# Reading a Charged, Greasy Protein Face: Design Variants Against a DUF4902 Domain

## The problem this site poses

Our target is a DUF4902 domain-containing protein from Gammaproteobacteria, perhaps only one domain of it. Our binder is a 93-residue minibinder. Everything here, structures and outcomes alike, is a model-based prediction that no experiment has tested.

Target sequence: MMNTLLQAVALLLPMKIERVFWDGNTLMLFSAGWSFRTESAWRVSKGGELLFACWDGDALDHVSELLGLSIVDVGWLIDAQPIDPFFKLSDGRVLNAFCSSSTEPWLMEFSDGAVYLGNT

Starting design: MEIVISKSLFKRFDKAKEFINVKTNSEFLERFQKLFDLSDDPGNADPEDVKYLYKELMKLIETLTGSKEIKRFFRIIVKRLYSRIIRKLFWRQ

Predicted starting complex, target first:
Amino acid sequence: MMNTLLQAVALLLPMKIERVFWDGNTLMLFSAGWSFRTESAWRVSKGGELLFACWDGDALDHVSELLGLSIVDVGWLIDAQPIDPFFKLSDGRVLNAFCSSSTEPWLMEFSDGAVYLGNT
Amino acid sequence: MEIVISKSLFKRFDKAKEFINVKTNSEFLERFQKLFDLSDDPGNADPEDVKYLYKELMKLIETLTGSKEIKRFFRIIVKRLYSRIIRKLFWRQ
Repeated sequence: MMNTLLQAVALLLPMKIERVFWDGNTLMLFSAGWSFRTESAWRVSKGGELLFACWDGDALDHVSELLGLSIVDVGWLIDAQPIDPFFKLSDGRVLNAFCSSSTEPWLMEFSDGAVYLGNT
Repeated sequence: MEIVISKSLFKRFDKAKEFINVKTNSEFLERFQKLFDLSDDPGNADPEDVKYLYKELMKLIETLTGSKEIKRFFRIIVKRLYSRIIRKLFWRQ
């Protein structure tokens, strides 16, 4: 039996971000037990205010600030619509990943081999 | 929309390779095999070379003769292989 994404995440929360990767196209956050990757639009906000996003030239410096924070909650931008995930971080930041492309925009993979994909 | 994929990626890869051998004997297969080998052991591969290979494969998938479903299958496999290479290269640092 396969869990939903939210069920799978709930088993692992809080999820510490042990590594980050950003090359201007692919954002990846990962730990030994999980990976989250997106090639579509994403942004990080706090208290409703945009802090940085995939389109910023200095995004890598800001992505590096996520190192060591923990994901403490995961959900959907629009409740009950499993399309655009949000990740609440331990310092109050929120990462949003969007299904802005027509092909598998985001992917979450767990060490047990379970894979969850965004699809528009 | 959430799509869950089974743990038998390598078993599906074997079937996909057979499919490719029947439909194409081409540039895609060579690069796919290279990315697959890197996912098993990237060694000291330059991340920029891997990124180039990945991007090239993603373009080639769209030119494959086949259904929308088969192209999606290869996109998912190639994305997962690339993620595994990134993990191995950047976890060791």

The site asks for two chemistries at once. The target shows acids (D23, E39, E104, E109) and arginines (R19, R37), set around greasy residues such as F21, M28, F30, Y116 and L117. A binder must match the charges without burying one unpaired, and still cover the hydrophobic surface.

The starting design, our first parent, uses three elements. Its N-terminal loop runs along the target's V115–L117 edge, helix 4 faces D23 and E39, and the long helix 5 crosses the middle.

## Both ends of the interface

The first variant is E2D/R75E/W91F, and it scores below the parent, which stays. In the parent, binder E2 hydrogen-bonds to the backbone of target L5, R75 forms a salt bridge with E104, and W91 covers R19, F30 and neighbors. The model finds no placement it trusts for the variant, so its new contacts can't be read. R75E probably hurts by setting an acid against the target's acidic E104.

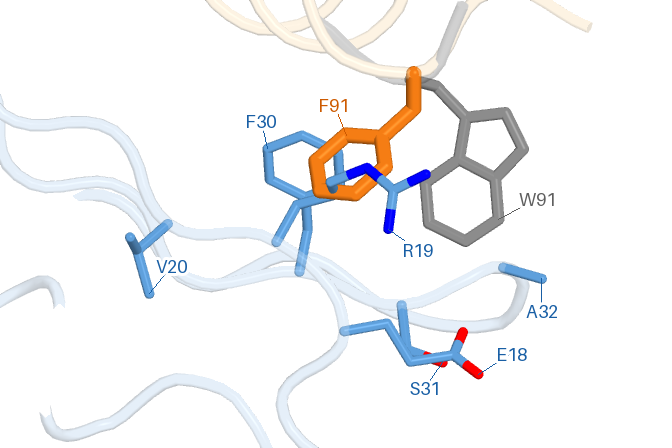
W91F from the first variant, laid onto the earlier design's pose, with the old side chain gray, the new one orange, and target residues E18, R19, V20, F30, S31 and A32 blue. These views use one predicted model apiece and draw its polar contacts as dashes; the text counts only contacts that most of the models share.

Next comes E2M/I76E/R87F. Predicted binding is reduced, and the parent stays. Binder I76 rests on target E104 and L117, while R87 reaches the backbone of S31, A32 and W34 as well as S35. Again the pose is uncertain. I76E likely puts a negative charge where a greasy side chain suits L117 and another acid sits close by.

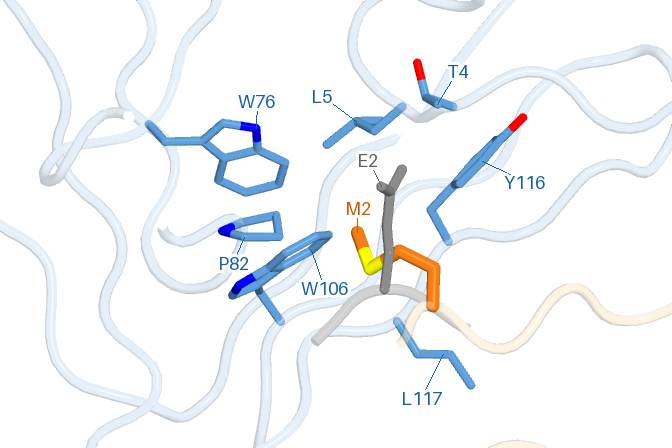
E2M beside target residues T4, L5, W76, P82, W106, Y116 and L117.

## The acidic loop at D23

Now a single replacement, K51Y. It is expected to be a weaker binder, so the parent is kept. Binder K51 makes a salt bridge with target D23 and hydrogen-bonds to that residue's backbone. Although the variant's own pose is unreliable, the inference is simple: tyrosine has no positive charge to offer D23.

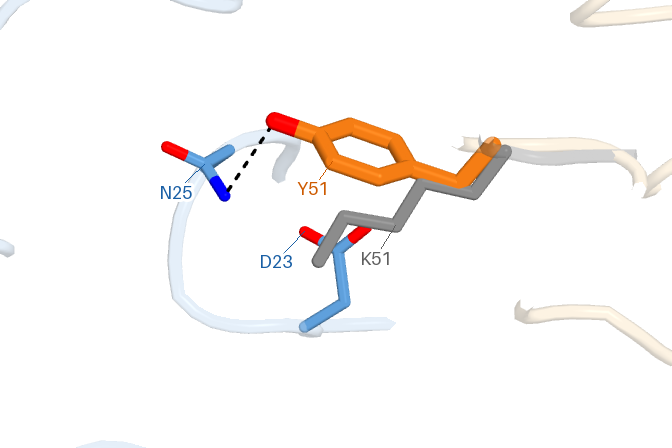
K51Y beside target residues D23 and N25.

## Helix 5, from R37 to the aromatic patch

I3F/K79R/I86Y scores far below the parent, which remains in place. Binder I3 packs against target L117, I86 fills in against F21 and M28, and K79 works between R37, E39 and E104. No dependable pose shows what replaces these contacts. K79R keeps its charge, so the extra bulk of I3F and I86Y is a reasonable suspect, but the three can't be separated.

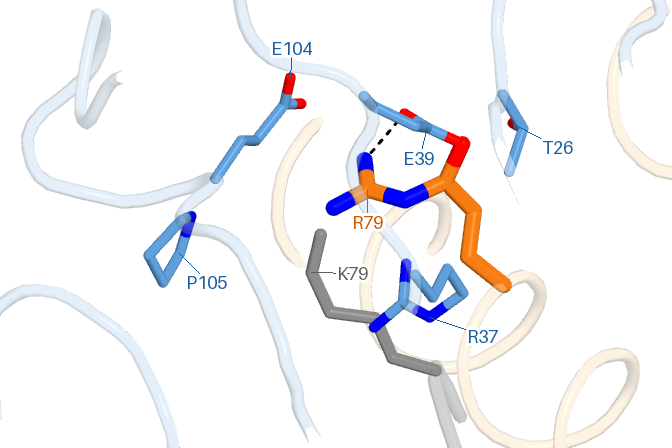
K79R beside target residues T26, R37, E39, E104 and P105.

The variant V4R/Y54E/R75Q/F90Y is also expected to hurt, and the parent holds. Binder V4 touches target M2 and Y116, Y54 hydrogen-bonds to E39, R75 pairs with E104, and F90 packs on F21. The model can't place the variant with confidence. Y54E probably repels E39, acid against acid, though any of the four may contribute.

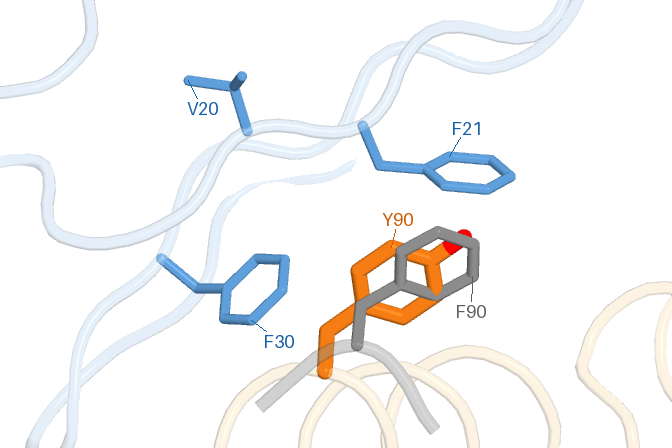
F90Y beside target residues V20, F21 and F30.

S83Q stands alone, and its predicted binding is greatly reduced. The parent carries on. Binder S83 is small, touches target M28 and hydrogen-bonds to R37. Glutamine is polar too, so size is the likelier trouble, but without a trusted pose that stays a guess.

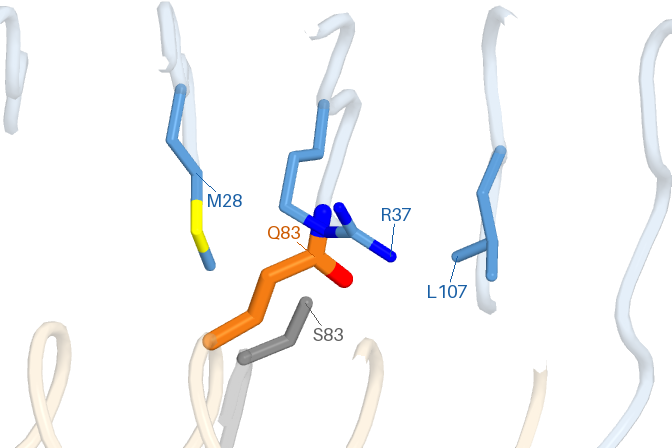
S83Q, laid onto the earlier design's pose, beside target residues M28, R37 and L107.

## The N-terminal loop and its neighbors

E2V/Y54M/R84F scores far below the parent, so nothing carries forward. The parent's E2 bonds to the target's L5 backbone and packs on Y116; Y54 hydrogen-bonds to E39; R84 has no lasting target contact. The variant's arrangement is unclear. Y54M may hurt because methionine can't offer E39 a hydrogen bond.

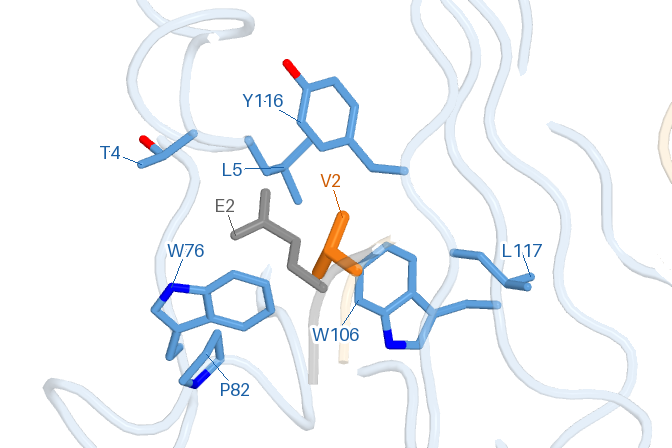
E2V, from the variant with Y54M and R84F, beside target residues T4, L5, W76, P82, W106, Y116 and L117.

With M1Q/V4R/R75S/W91I, affinity is expected to fall sharply, and the parent stays. Binder M1 pairs through its backbone with target P82, V4 lies on M2 and Y116, R75 bridges to E104, and W91 spreads over the R19 and F30 region. The new contacts can't be resolved. One likely cost is R75S, which removes the charge facing E104.

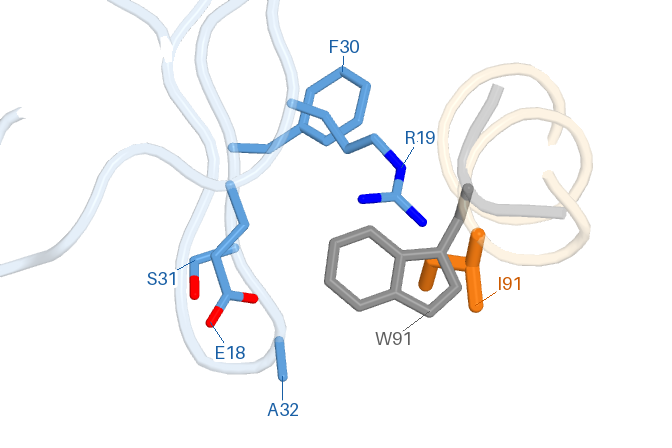
W91I beside target residues E18, R19, F30, S31 and A32.

I5Y/K7Y/Y54S/I76Y is likewise predicted to bind far more weakly, leaving the parent unchanged. Binder I5 pairs with target V115 through backbone and packs on V115 and L117; K7 reaches D112; Y54 meets E39; I76 touches E104 and L117. The pose is again too doubtful to read. Tyrosines at 5 and 76 may simply be too large for that greasy edge.

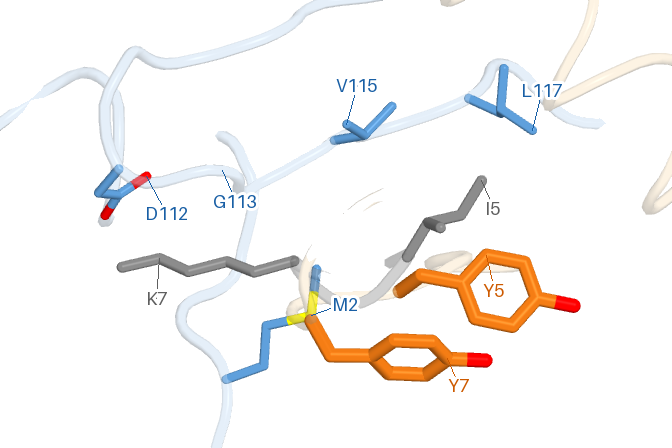
I5Y and K7Y beside target residues M2, D112, G113, V115 and L117.

## The E104 corner and the Y116 edge

R75Y tests one position by itself, and it scores below the parent, which is retained. Binder R75 packs on target T103 and forms a salt bridge with E104. The variant's pose isn't trustworthy, but tyrosine carries no charge to answer that acid, which likely explains the loss.

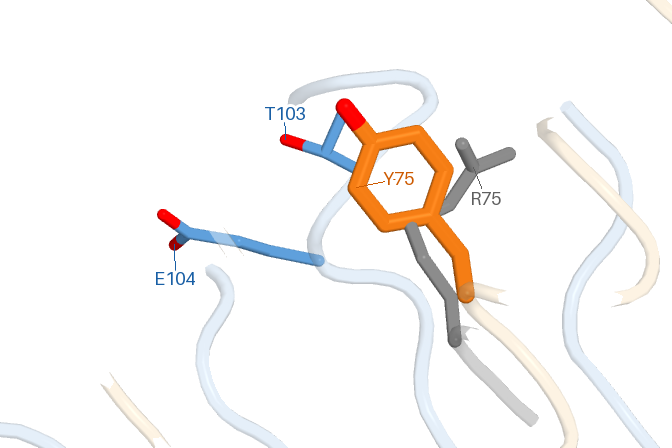
R75Y beside target residues T103 and E104.

V4K, another single replacement, is expected to enhance affinity and becomes the new parent. Position 4 still packs on target M2 and Y116, as the valine did. Elsewhere, binder K79 trades its salt bridge with E39 for one with E104, R80 gains L107 and Y82 gains M28, while R87 loses M28 and its bond to S35. These mixed shifts don't clearly explain the gain.

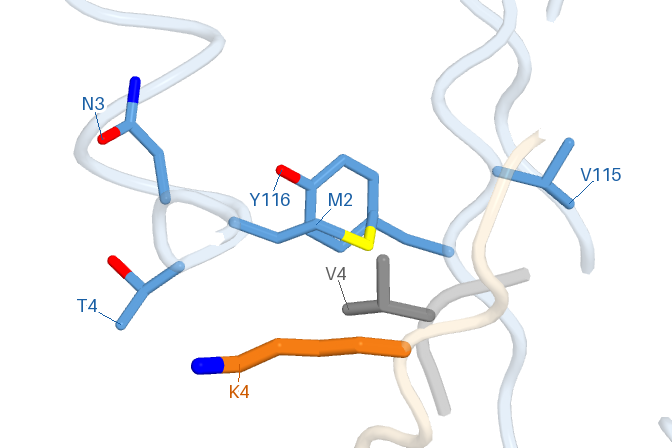
V4K beside target residues M2, N3, T4, V115 and Y116.

## The first residue, helix 4 and position 82

M1S/K51R/Y82H is expected to be a much stronger binder, and it takes over as parent. S1 gives up M1's backbone bonds to target P82 and N119 and keeps only loose contact there. R51 holds the salt bridge with D23 and adds a hydrogen bond to its backbone; H82 still packs on M28 and adds a hydrogen bond to R37. K79 returns from E104 to E39. The added polar links probably outweigh what S1 loses, but the credit is shared.

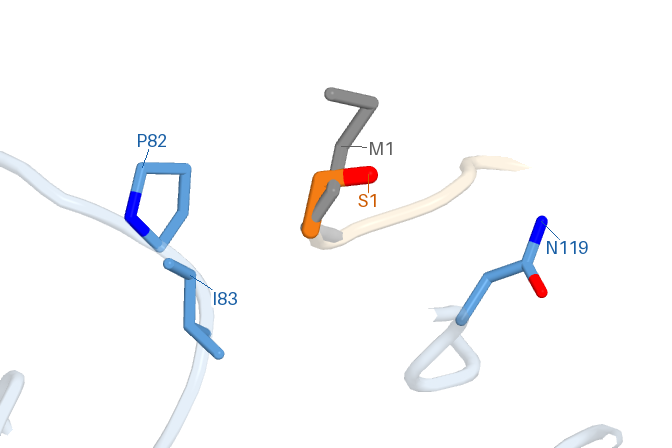
M1S beside target residues P82, I83 and N119.

## The R19 end of helix 5

I3L/K55R/F90E/Q93W leaves predicted binding unchanged, and the parent stays. L3 loses steady contact with target L117, and R55 keeps N25 but drops K55's salt bridge with E39. E90 keeps its backbone bond to R19 and packs there instead of on F21, while W93 only grazes R19, as Q93 did. An acid near R19 may offset some losses.

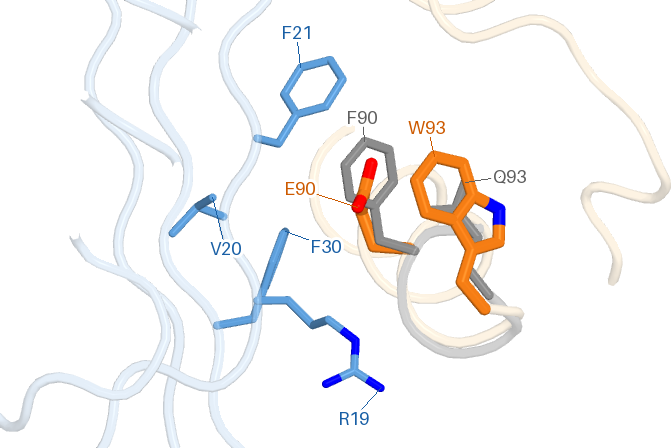
F90E and Q93W beside target residues R19, V20, F21 and F30.

E2V/K23M/F90L/W91N scores above the parent and replaces it. V2 keeps target Y116 but loses L5. L90 gives up F21 and its backbone bond to R19, and packs on R19 and F30. N91 swaps W91's broad packing for a hydrogen bond to R19. M23, like K23, has no steady target contact, and K79 gains L107. Overall, these contacts don't explain the improvement, and no single replacement can claim it.

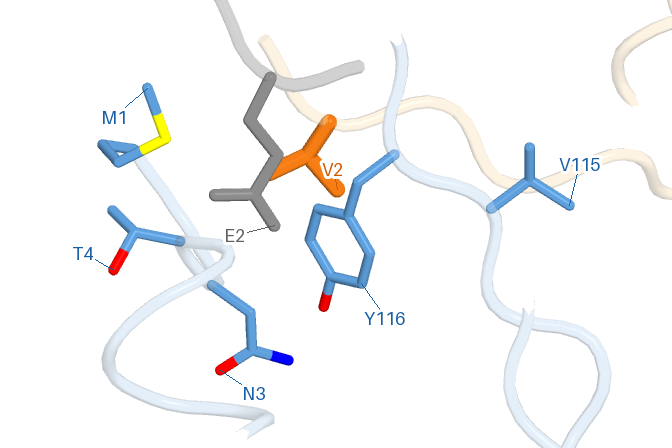
E2V, from the variant with K23M, F90L and W91N, with the old binder laid onto the new pose, beside target residues M1, N3, T4, V115 and Y116.

## Helix 5 between E104 and R37

For K7P/K34I/R72K, predicted binding is unchanged, so the parent remains. Positions 7 and 34 have no steady target contact before or after. K72 loses R72's salt bridge with target E104 and merely stays near it. Binder R75 also pairs with E104, which may be why the loss is tolerated.

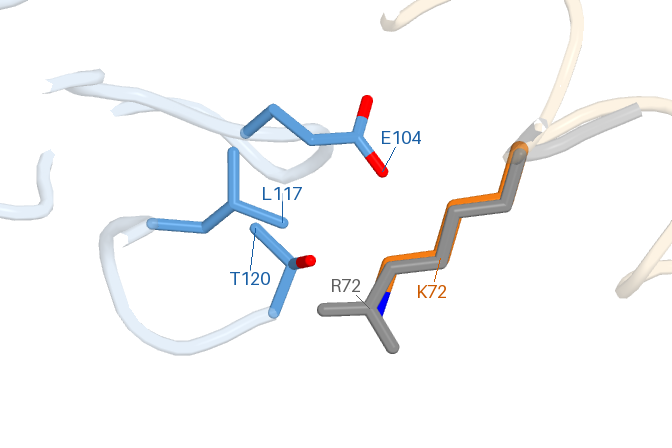
R72K beside target residues E104, L117 and T120.

K79N, on its own, is expected to reduce affinity, and the parent is kept. N79 retains the backbone bond to target R37 and packs against it, but loses the salt bridge with E39 and the packing on E104 and L107. Losing the positive charge between two acids is the likely cost.

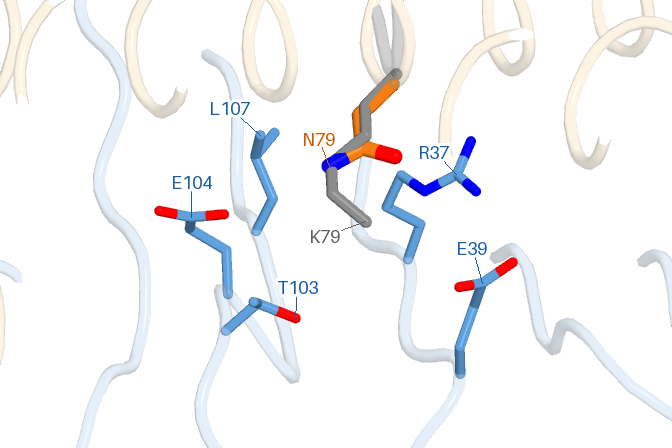
K79N beside target residues R37, E39, T103, E104 and L107.

## Position 4 and the F21, M28 and F30 patch

K4F/P47G/Y54K/L90Y scores far below the parent, which stays. F4 loses K4's slight contact with target N3 and A114, and G47 loses F21. K54 trades hydrogen bonds to R37 and E39 for a salt bridge with E39, while Y90 moves from R19 and F30 to F21. V2 and I3 also come away from Y116 and L117. Lysine 54 near R37, like charge by like charge, is one plausible problem among several.

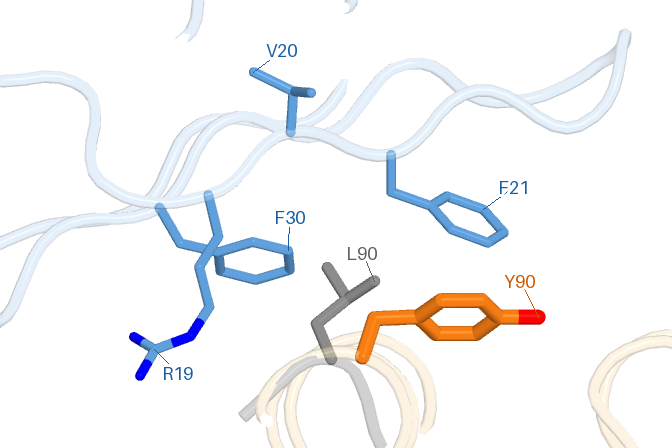
L90Y beside target residues R19, V20, F21 and F30.

K4E/R72K/I86L is expected to hurt badly, and the parent stands. E4 has no steady target contact, K72 loses the salt bridge with E104, and L86 keeps F21 and M28 but loses F30. New contacts appear at N25, M28 and R19, yet V2 and I3 again leave Y116 and L117. That lost greasy edge may matter most, but the bundle hides which replacement is responsible.

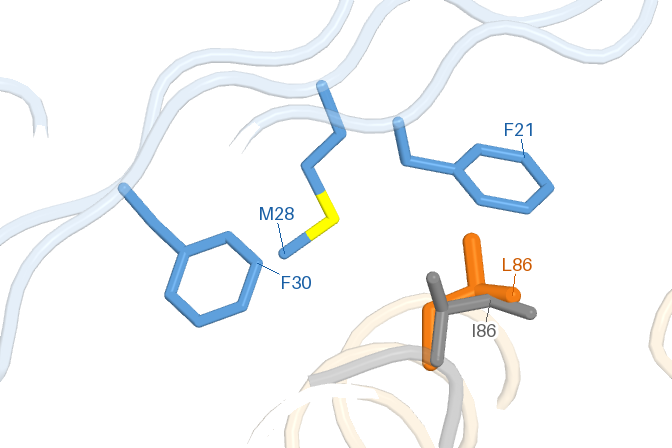
I86L beside target residues F21, M28 and F30.

The overall best is therefore the parent that emerged from E2V/K23M/F90L/W91N, which also carries V4K and M1S/K51R/Y82H. It is predicted to bind far better than the starting design.

Final design: SVIKISKSLFKRFDKAKEFINVMTNSEFLERFQKLFDLSDDPGNADPEDVRYLYKELMKLIETLTGSKEIKRFFRIIVKRLHSRIIRKLLNRQ

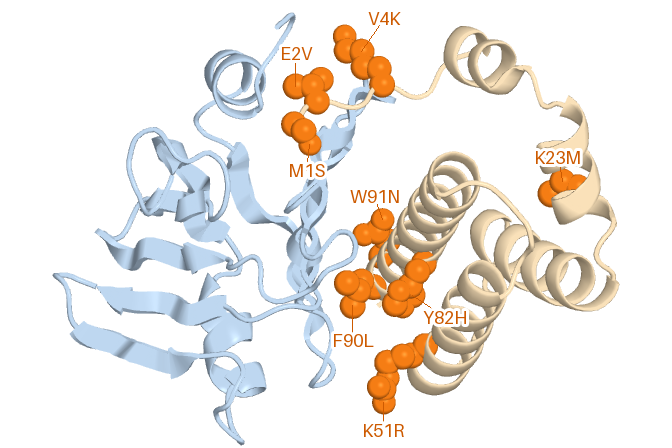
The whole final complex, with the target pale blue, the binder pale orange, and the side chains that differ from the start shown as orange spheres.

## What this target wants from a binder

The predictions favor positive side chains facing the acids. Position 75 wants arginine opposite E104, and position 79 wants lysine between E39 and E104; both lose when the charge alone is removed. Position 51 wants a positive charge at D23: tyrosine hurts, while arginine sits in a winning group. Arginine at 72 seems less critical.

Around R37, keep serine at 83, since glutamine costs a great deal, and consider histidine at 82, with its credit shared. Tyrosine at 54 serves both R37 and E39, and every group that replaced it lost.

For the greasy surface, keep isoleucine at 76 and 86, and a modest hydrophobic at 3. At 90, leucine appears in a winning group and tyrosine only in losing ones. Position 91 accepts asparagine in that same winning group.

Position 4 favors lysine, for reasons the contacts leave open; arginine there appeared only in losing groups. Above all, avoid acids facing E39 or E104, and avoid extra bulk at the tight position 83.